Biochemist: A tryptophan on a loop stands out at this site on the target, a YtoQ family protein. We start from a 71-residue minibinder.

Target: MIWTVYLSGEIHTDWRERIQAGCAELELPVEFVSPNTDHDSSDAAGDHLGTEENPFWRDHKSSKVNAIRTKNLIESANIGVVRFGSQYKQWNAAFDAGYLAALDTPYITLHDADIIHPLKEVDAAAMAWAQEPEQVVEILRYVTQGK

Starting binder: HHHDEDFANLTPEEKEERKKELRELALETMEKAEYLNAKYGGSDGMPDEIIEELMKDIFEIPDYAIKLKNN

How do they meet?

Structural biologist: Two binder helices lie across that tryptophan, the target's W91, and the neighbouring helix bearing F95, G98 and Y99. The structures are computer models, and every binding effect is predicted from them rather than measured.

Biochemist: The first trial changes the binder's R to K at position 23 and P to F at position 62.

Structural biologist: R23 touches the target's A102 and L103, and P62 its G98 and E121. Predicted affinity increases, making this the parent sequence, the best so far, on which we build. K23 keeps the same partners, while F62 also reaches A97, A101, V122 and A125. The ring probably fills space left by small target side chains, though neither replacement is tested alone.

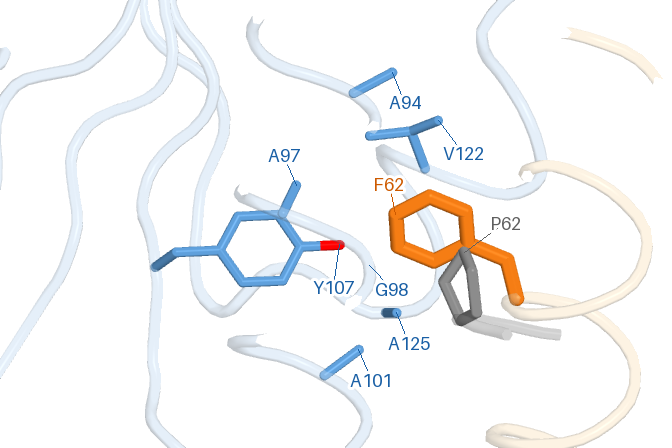
P to F at position 62 near the target's A97, G98 and V122, with the old side chain gray, the new one orange and target residues blue. Dashes in these pictures mark polar contacts in a single prediction; the description keeps to bonds found in a majority of the models.

Biochemist: What about K to R at position 23 with F to T at position 62?

Structural biologist: K23 rests against the target's A102 and L103, and F62 covers the patch around G98. The variant is expected to be a weaker binder, so the parent stays. R23 keeps those contacts, but T62 only grazes the patch, suggesting it is too small and polar.

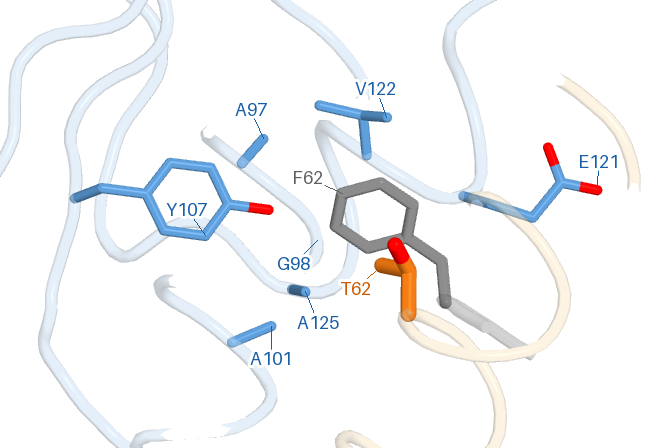
F to T at position 62, by the target's G98, E121 and V122.

Biochemist: And L to V at position 54?

Structural biologist: L54 leans on the target's F95. Predicted affinity decreases sharply, and no reliable bound arrangement emerges. Valine is shorter and less suited to helices, either of which could matter.

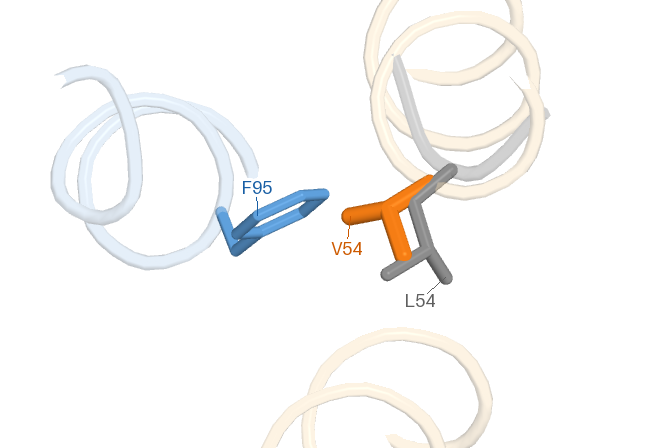
L to V at position 54, overlaid on the parent's pose beside the target's F95.

Biochemist: Next is K to R at position 69.

Structural biologist: K69 forms a salt bridge with the target's D104. This replacement is expected to help and joins the parent sequence. R69 keeps the bridge and hydrogen-bonds to the backbone of A125, presumably because its broad guanidinium group can serve both partners.

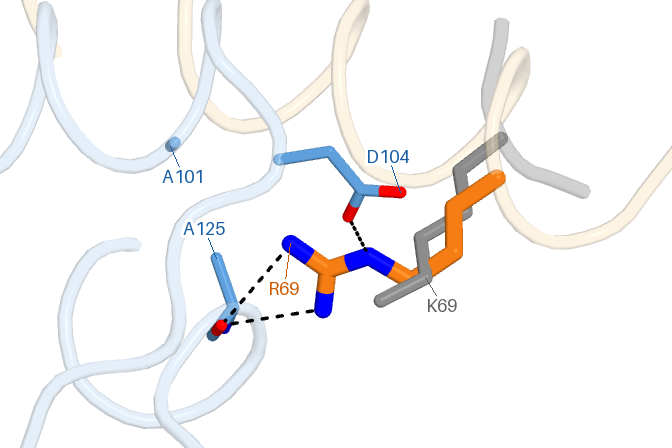
K to R at position 69, with the target's D104 and A125.

Biochemist: How about A to V at position 26 and L to V at position 27?

Structural biologist: Both touch the target's Y99, and L27 also meets K71. Together they are expected to hurt, and are dropped. V26 adds contact with F95, but V27 loses Y99. That loss, or adjacent beta-branched residues straining the helix, may be responsible.

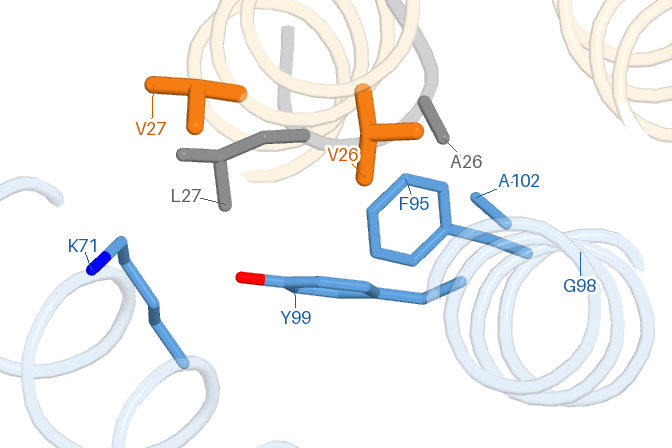
A to V at position 26 and L to V at position 27, near the target's K71, F95 and Y99.

Biochemist: Now K to G at position 23, N to L at position 37 and K to I at position 39.

Structural biologist: K23 contacts the target's A102 and L103, while N37 brushes N92 and K39 brushes D59. We keep the parent, as this is expected to be a much weaker binder, with no dependable placement on the target. Glycine removes a contacting side chain and may loosen the helix, but any of the three could contribute.

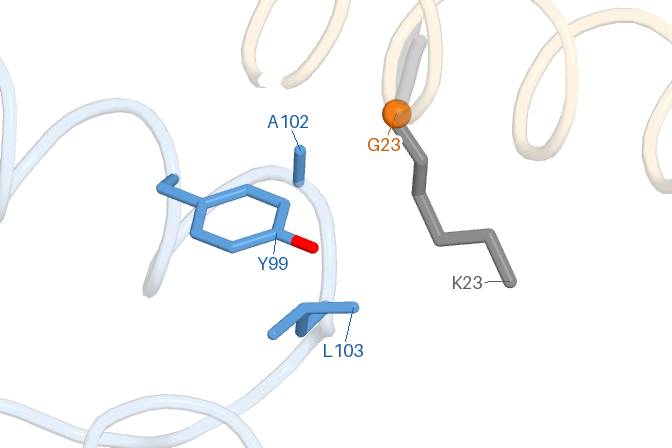
K to G at position 23, near the target's A102 and L103.

Biochemist: What does I to A at position 51 do?

Structural biologist: I51 sits against the target's Y88 and K89. Predicted affinity decreases greatly. A51 only skims W91, and the binder's S43 and D44 lose their hydrogen bonds to K89. Bulk here seems to hold the target's loop against the binder.

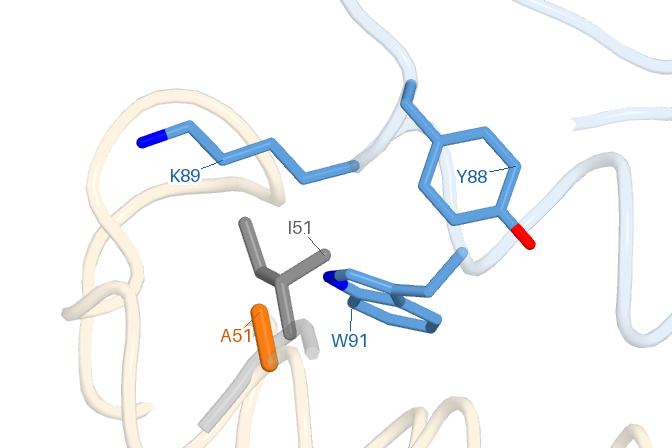
I to A at position 51, with the target's Y88, K89 and W91.

Biochemist: And next door, E to V at position 52?

Structural biologist: E52 lies along the target's Y88. The replacement is expected to hurt badly. V52 makes no lasting contact, perhaps being too short to reach the ring.

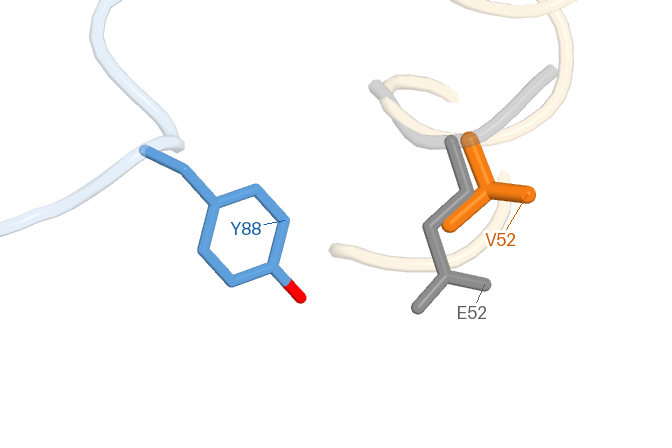
E to V at position 52, beside the target's Y88.

Biochemist: Suppose we combine A to D at position 38 with I to V at position 51.

Structural biologist: A38 touches the target's D59, and I51 its Y88 and K89. Predicted affinity decreases, so neither is kept. D38 hydrogen-bonds to S63 but approaches the target's D43, a like charge. V51 moves to W91, and the binder's hydrogen bonds to K89 disappear again. Repulsion and lost bulk are both plausible causes.

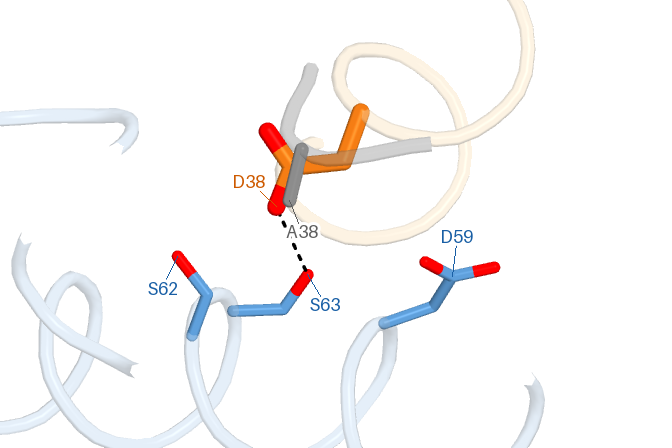
A to D at position 38, near the target's D59 and S63.

Biochemist: Then comes E to Q at position 34 with I to L at position 66.

Structural biologist: E34 meets the target's A67, and I66 its A124 and A125. The result is expected to be a stronger binder and becomes the parent sequence. L66 keeps the same neighbours, while Q34 adds hydrogen bonds to T70 and the backbone of A67. An amide can donate hydrogen bonds where a carboxylate cannot, which may explain the gain, though leucine also suits helices better.

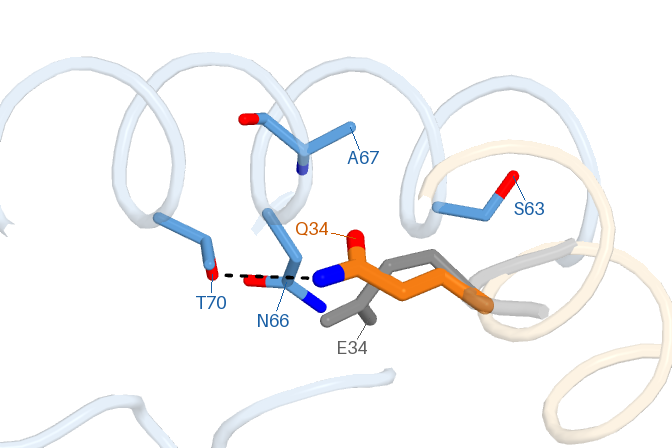
E to Q at position 34, with the target's A67 and T70.

Biochemist: What of H to F at position 3 and T to V at position 29?

Structural biologist: H3 has no regular partner, and T29 touches the target's F95. The pair is expected to hurt and is discarded. F3 stays free and V29 still meets F95, so their contacts explain little. Elsewhere, the binder's N37 loses a hydrogen bond to the target's N92.

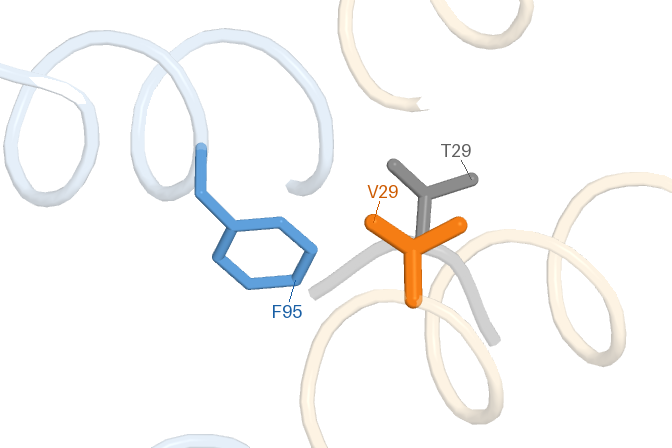
T to V at position 29, beside the target's F95.

Biochemist: And L to F at position 25?

Structural biologist: L25 makes no persistent target contact. Predicted affinity decreases steeply. F25 makes none either, but the binder's Q34 loses its bond to the target's A67 backbone. The effect may be indirect, through the binder's own packing.

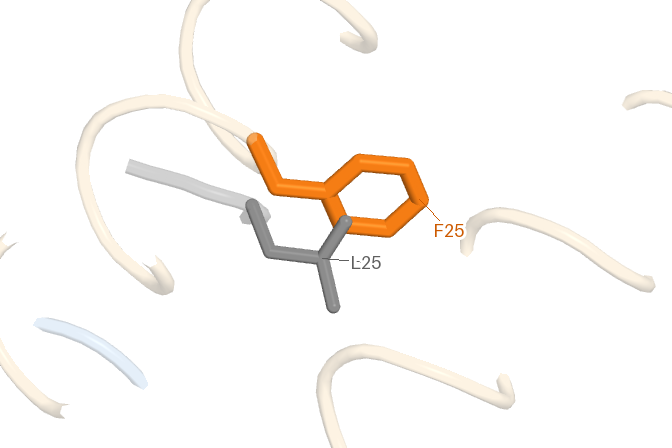
L to F at position 25, with no target residue close enough to draw.

Biochemist: This trial has Y to R at position 35, I to F at position 51 and F to L at position 62.

Structural biologist: Y35 contacts the target's F56 and H60, I51 its Y88, and F62 the patch around G98. Predicted affinity increases, and all three enter the parent sequence. R35 merely brushes S63, and L62 covers less but retains A97, G98, E121 and V122. F51 spans Y88, K89 and F95, while the binder's M46 gains a backbone hydrogen bond and its D48 a salt bridge, both to K89. A better-seated target loop is a likely reason, but the credit cannot be divided.

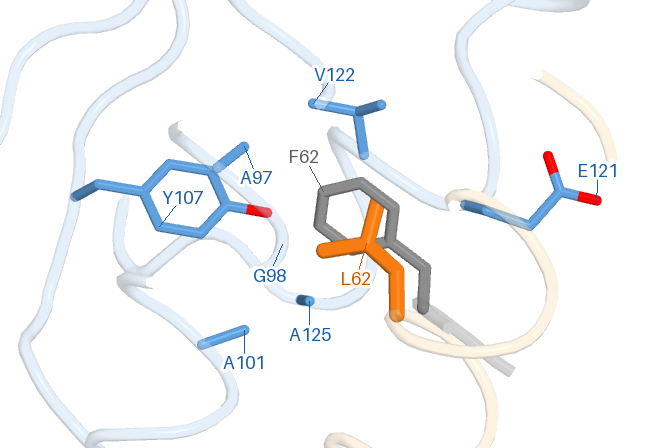
F to L at position 62, with the target's A97, G98, E121 and V122.

Biochemist: How do E to N at position 52 and L to F at position 54 fare?

Structural biologist: E52 touches the target's Y88, and L54 its F95. The variant is expected to be a far weaker binder, so the parent stands. N52 loses contact, and F54 meets W91 instead of F95. Asparagine may be too short, and the ring may fit poorly where leucine sat.

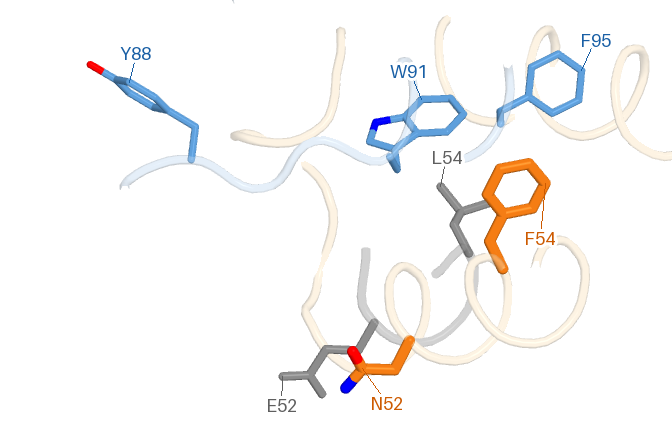
E to N at position 52 and L to F at position 54, near the target's Y88, W91 and F95.

Biochemist: Consider S to N at position 43, D to H at position 44 and L to W at position 62.

Structural biologist: The binder's S43 hydrogen-bonds to the target's N92 and K89 backbone, D44 grazes K89, and L62 sits over G98. These replacements are expected to hurt severely and are set aside. The complex has no trustworthy pose. Tryptophan may overfill the patch, or the altered binder loop may lose its hydrogen bonds.

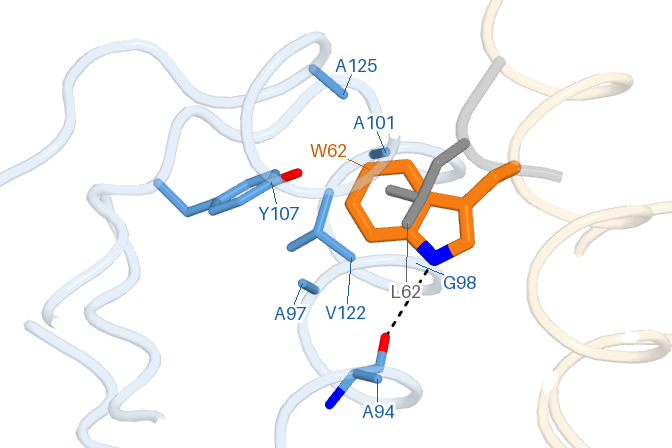
L to W at position 62, near the target's A97, G98 and V122.

Biochemist: What about L to P at position 62 alone?

Structural biologist: L62 contacts the target's A97, G98, E121 and V122. There is a large decrease in predicted affinity. P62 keeps only G98 and E121. Proline probably leaves the patch underfilled, and it lacks the backbone NH that a helix uses for hydrogen bonding.

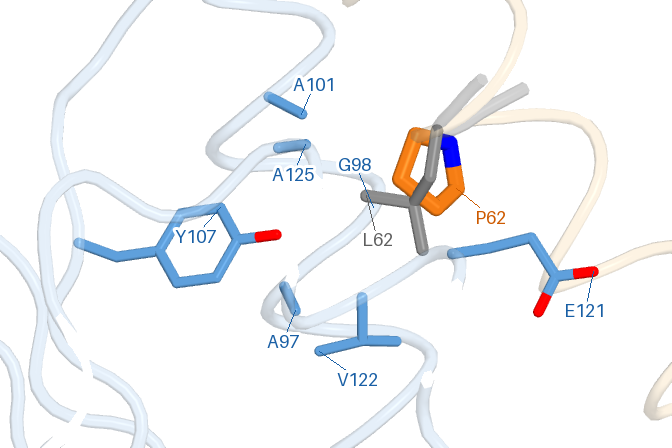
L to P at position 62, by the target's A97, G98, E121 and V122.

Biochemist: And E to I at position 52?

Structural biologist: E52 still rests on the target's Y88. Predicted affinity is essentially unchanged, and the parent remains. I52 grazes Y88, and the binder's D48 gains a hydrogen bond to that tyrosine. Charge therefore seems dispensable here. Isoleucine may reach just far enough where valine and asparagine do not, although valine was tried in an earlier parent.

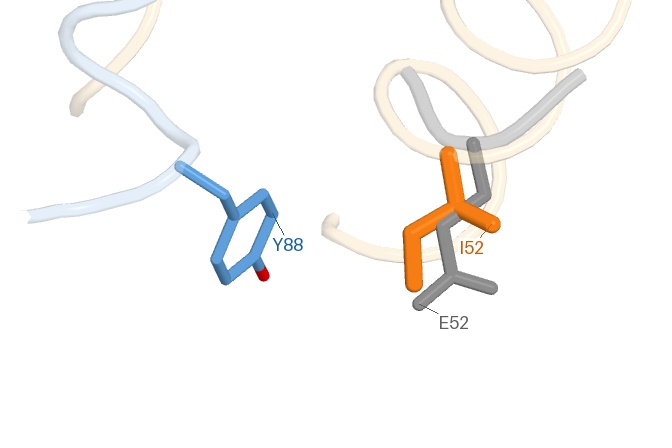
E to I at position 52, beside the target's Y88.

Biochemist: What happens with F to I at position 51 and L to P at position 62?

Structural biologist: F51 contacts the target's Y88, K89 and F95, and L62 the G98 patch. This is expected to be a much weaker binder. The pose shifts, I51 keeps only K89, and P62 loses A97. Proline alone is already predicted to be costly, so isoleucine's share is unclear.

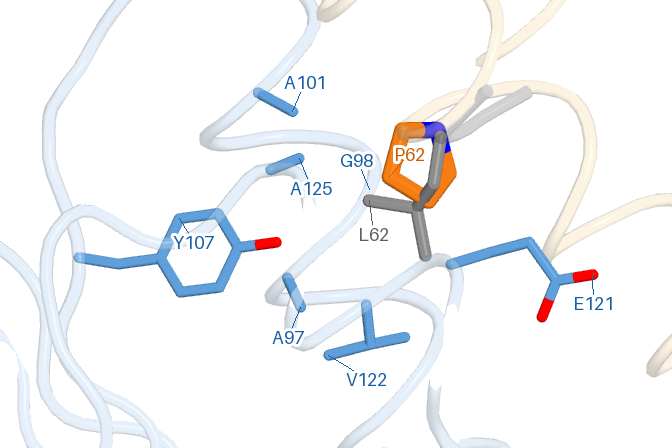
L to P at position 62, with the target's G98, E121 and V122.

Biochemist: Which design comes out best overall?

Structural biologist: The parent sequence carrying K23, Q34, R35, F51, L62, L66 and R69. It is expected to be a much stronger binder than the start, with a confidently modelled interface.

Final binder: HHHDEDFANLTPEEKEERKKELKELALETMEKAQRLNAKYGGSDGMPDEIFEELMKDIFEILDYALKLRNN

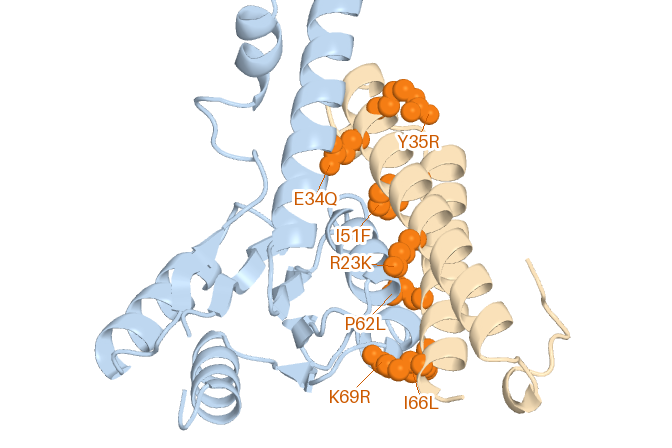
The final complex, with the target pale blue, the binder pale orange and side chains that differ from the start as orange spheres.

Biochemist: So what does this target want?

Structural biologist: The predictions favor a hydrophobic core around the target's F95, supplied by the binder's M30, F51, L54, M55 and I58. Position 51 suits a large nonpolar side chain reaching Y88 and K89, and position 62 suits leucine or phenylalanine over G98. Around that core, they favor arginine at 69 near the target's D104 and A125, an amide at 34 for A67 and T70, and the binder's S43, M46 and D48 holding K89.

They disfavor small residues at 51, valine at 52 or 54, proline at 62 and phenylalanine at 25. Threonine or tryptophan at 62, glycine at 23 and an acid at 38 also look risky, though each appears only alongside other replacements.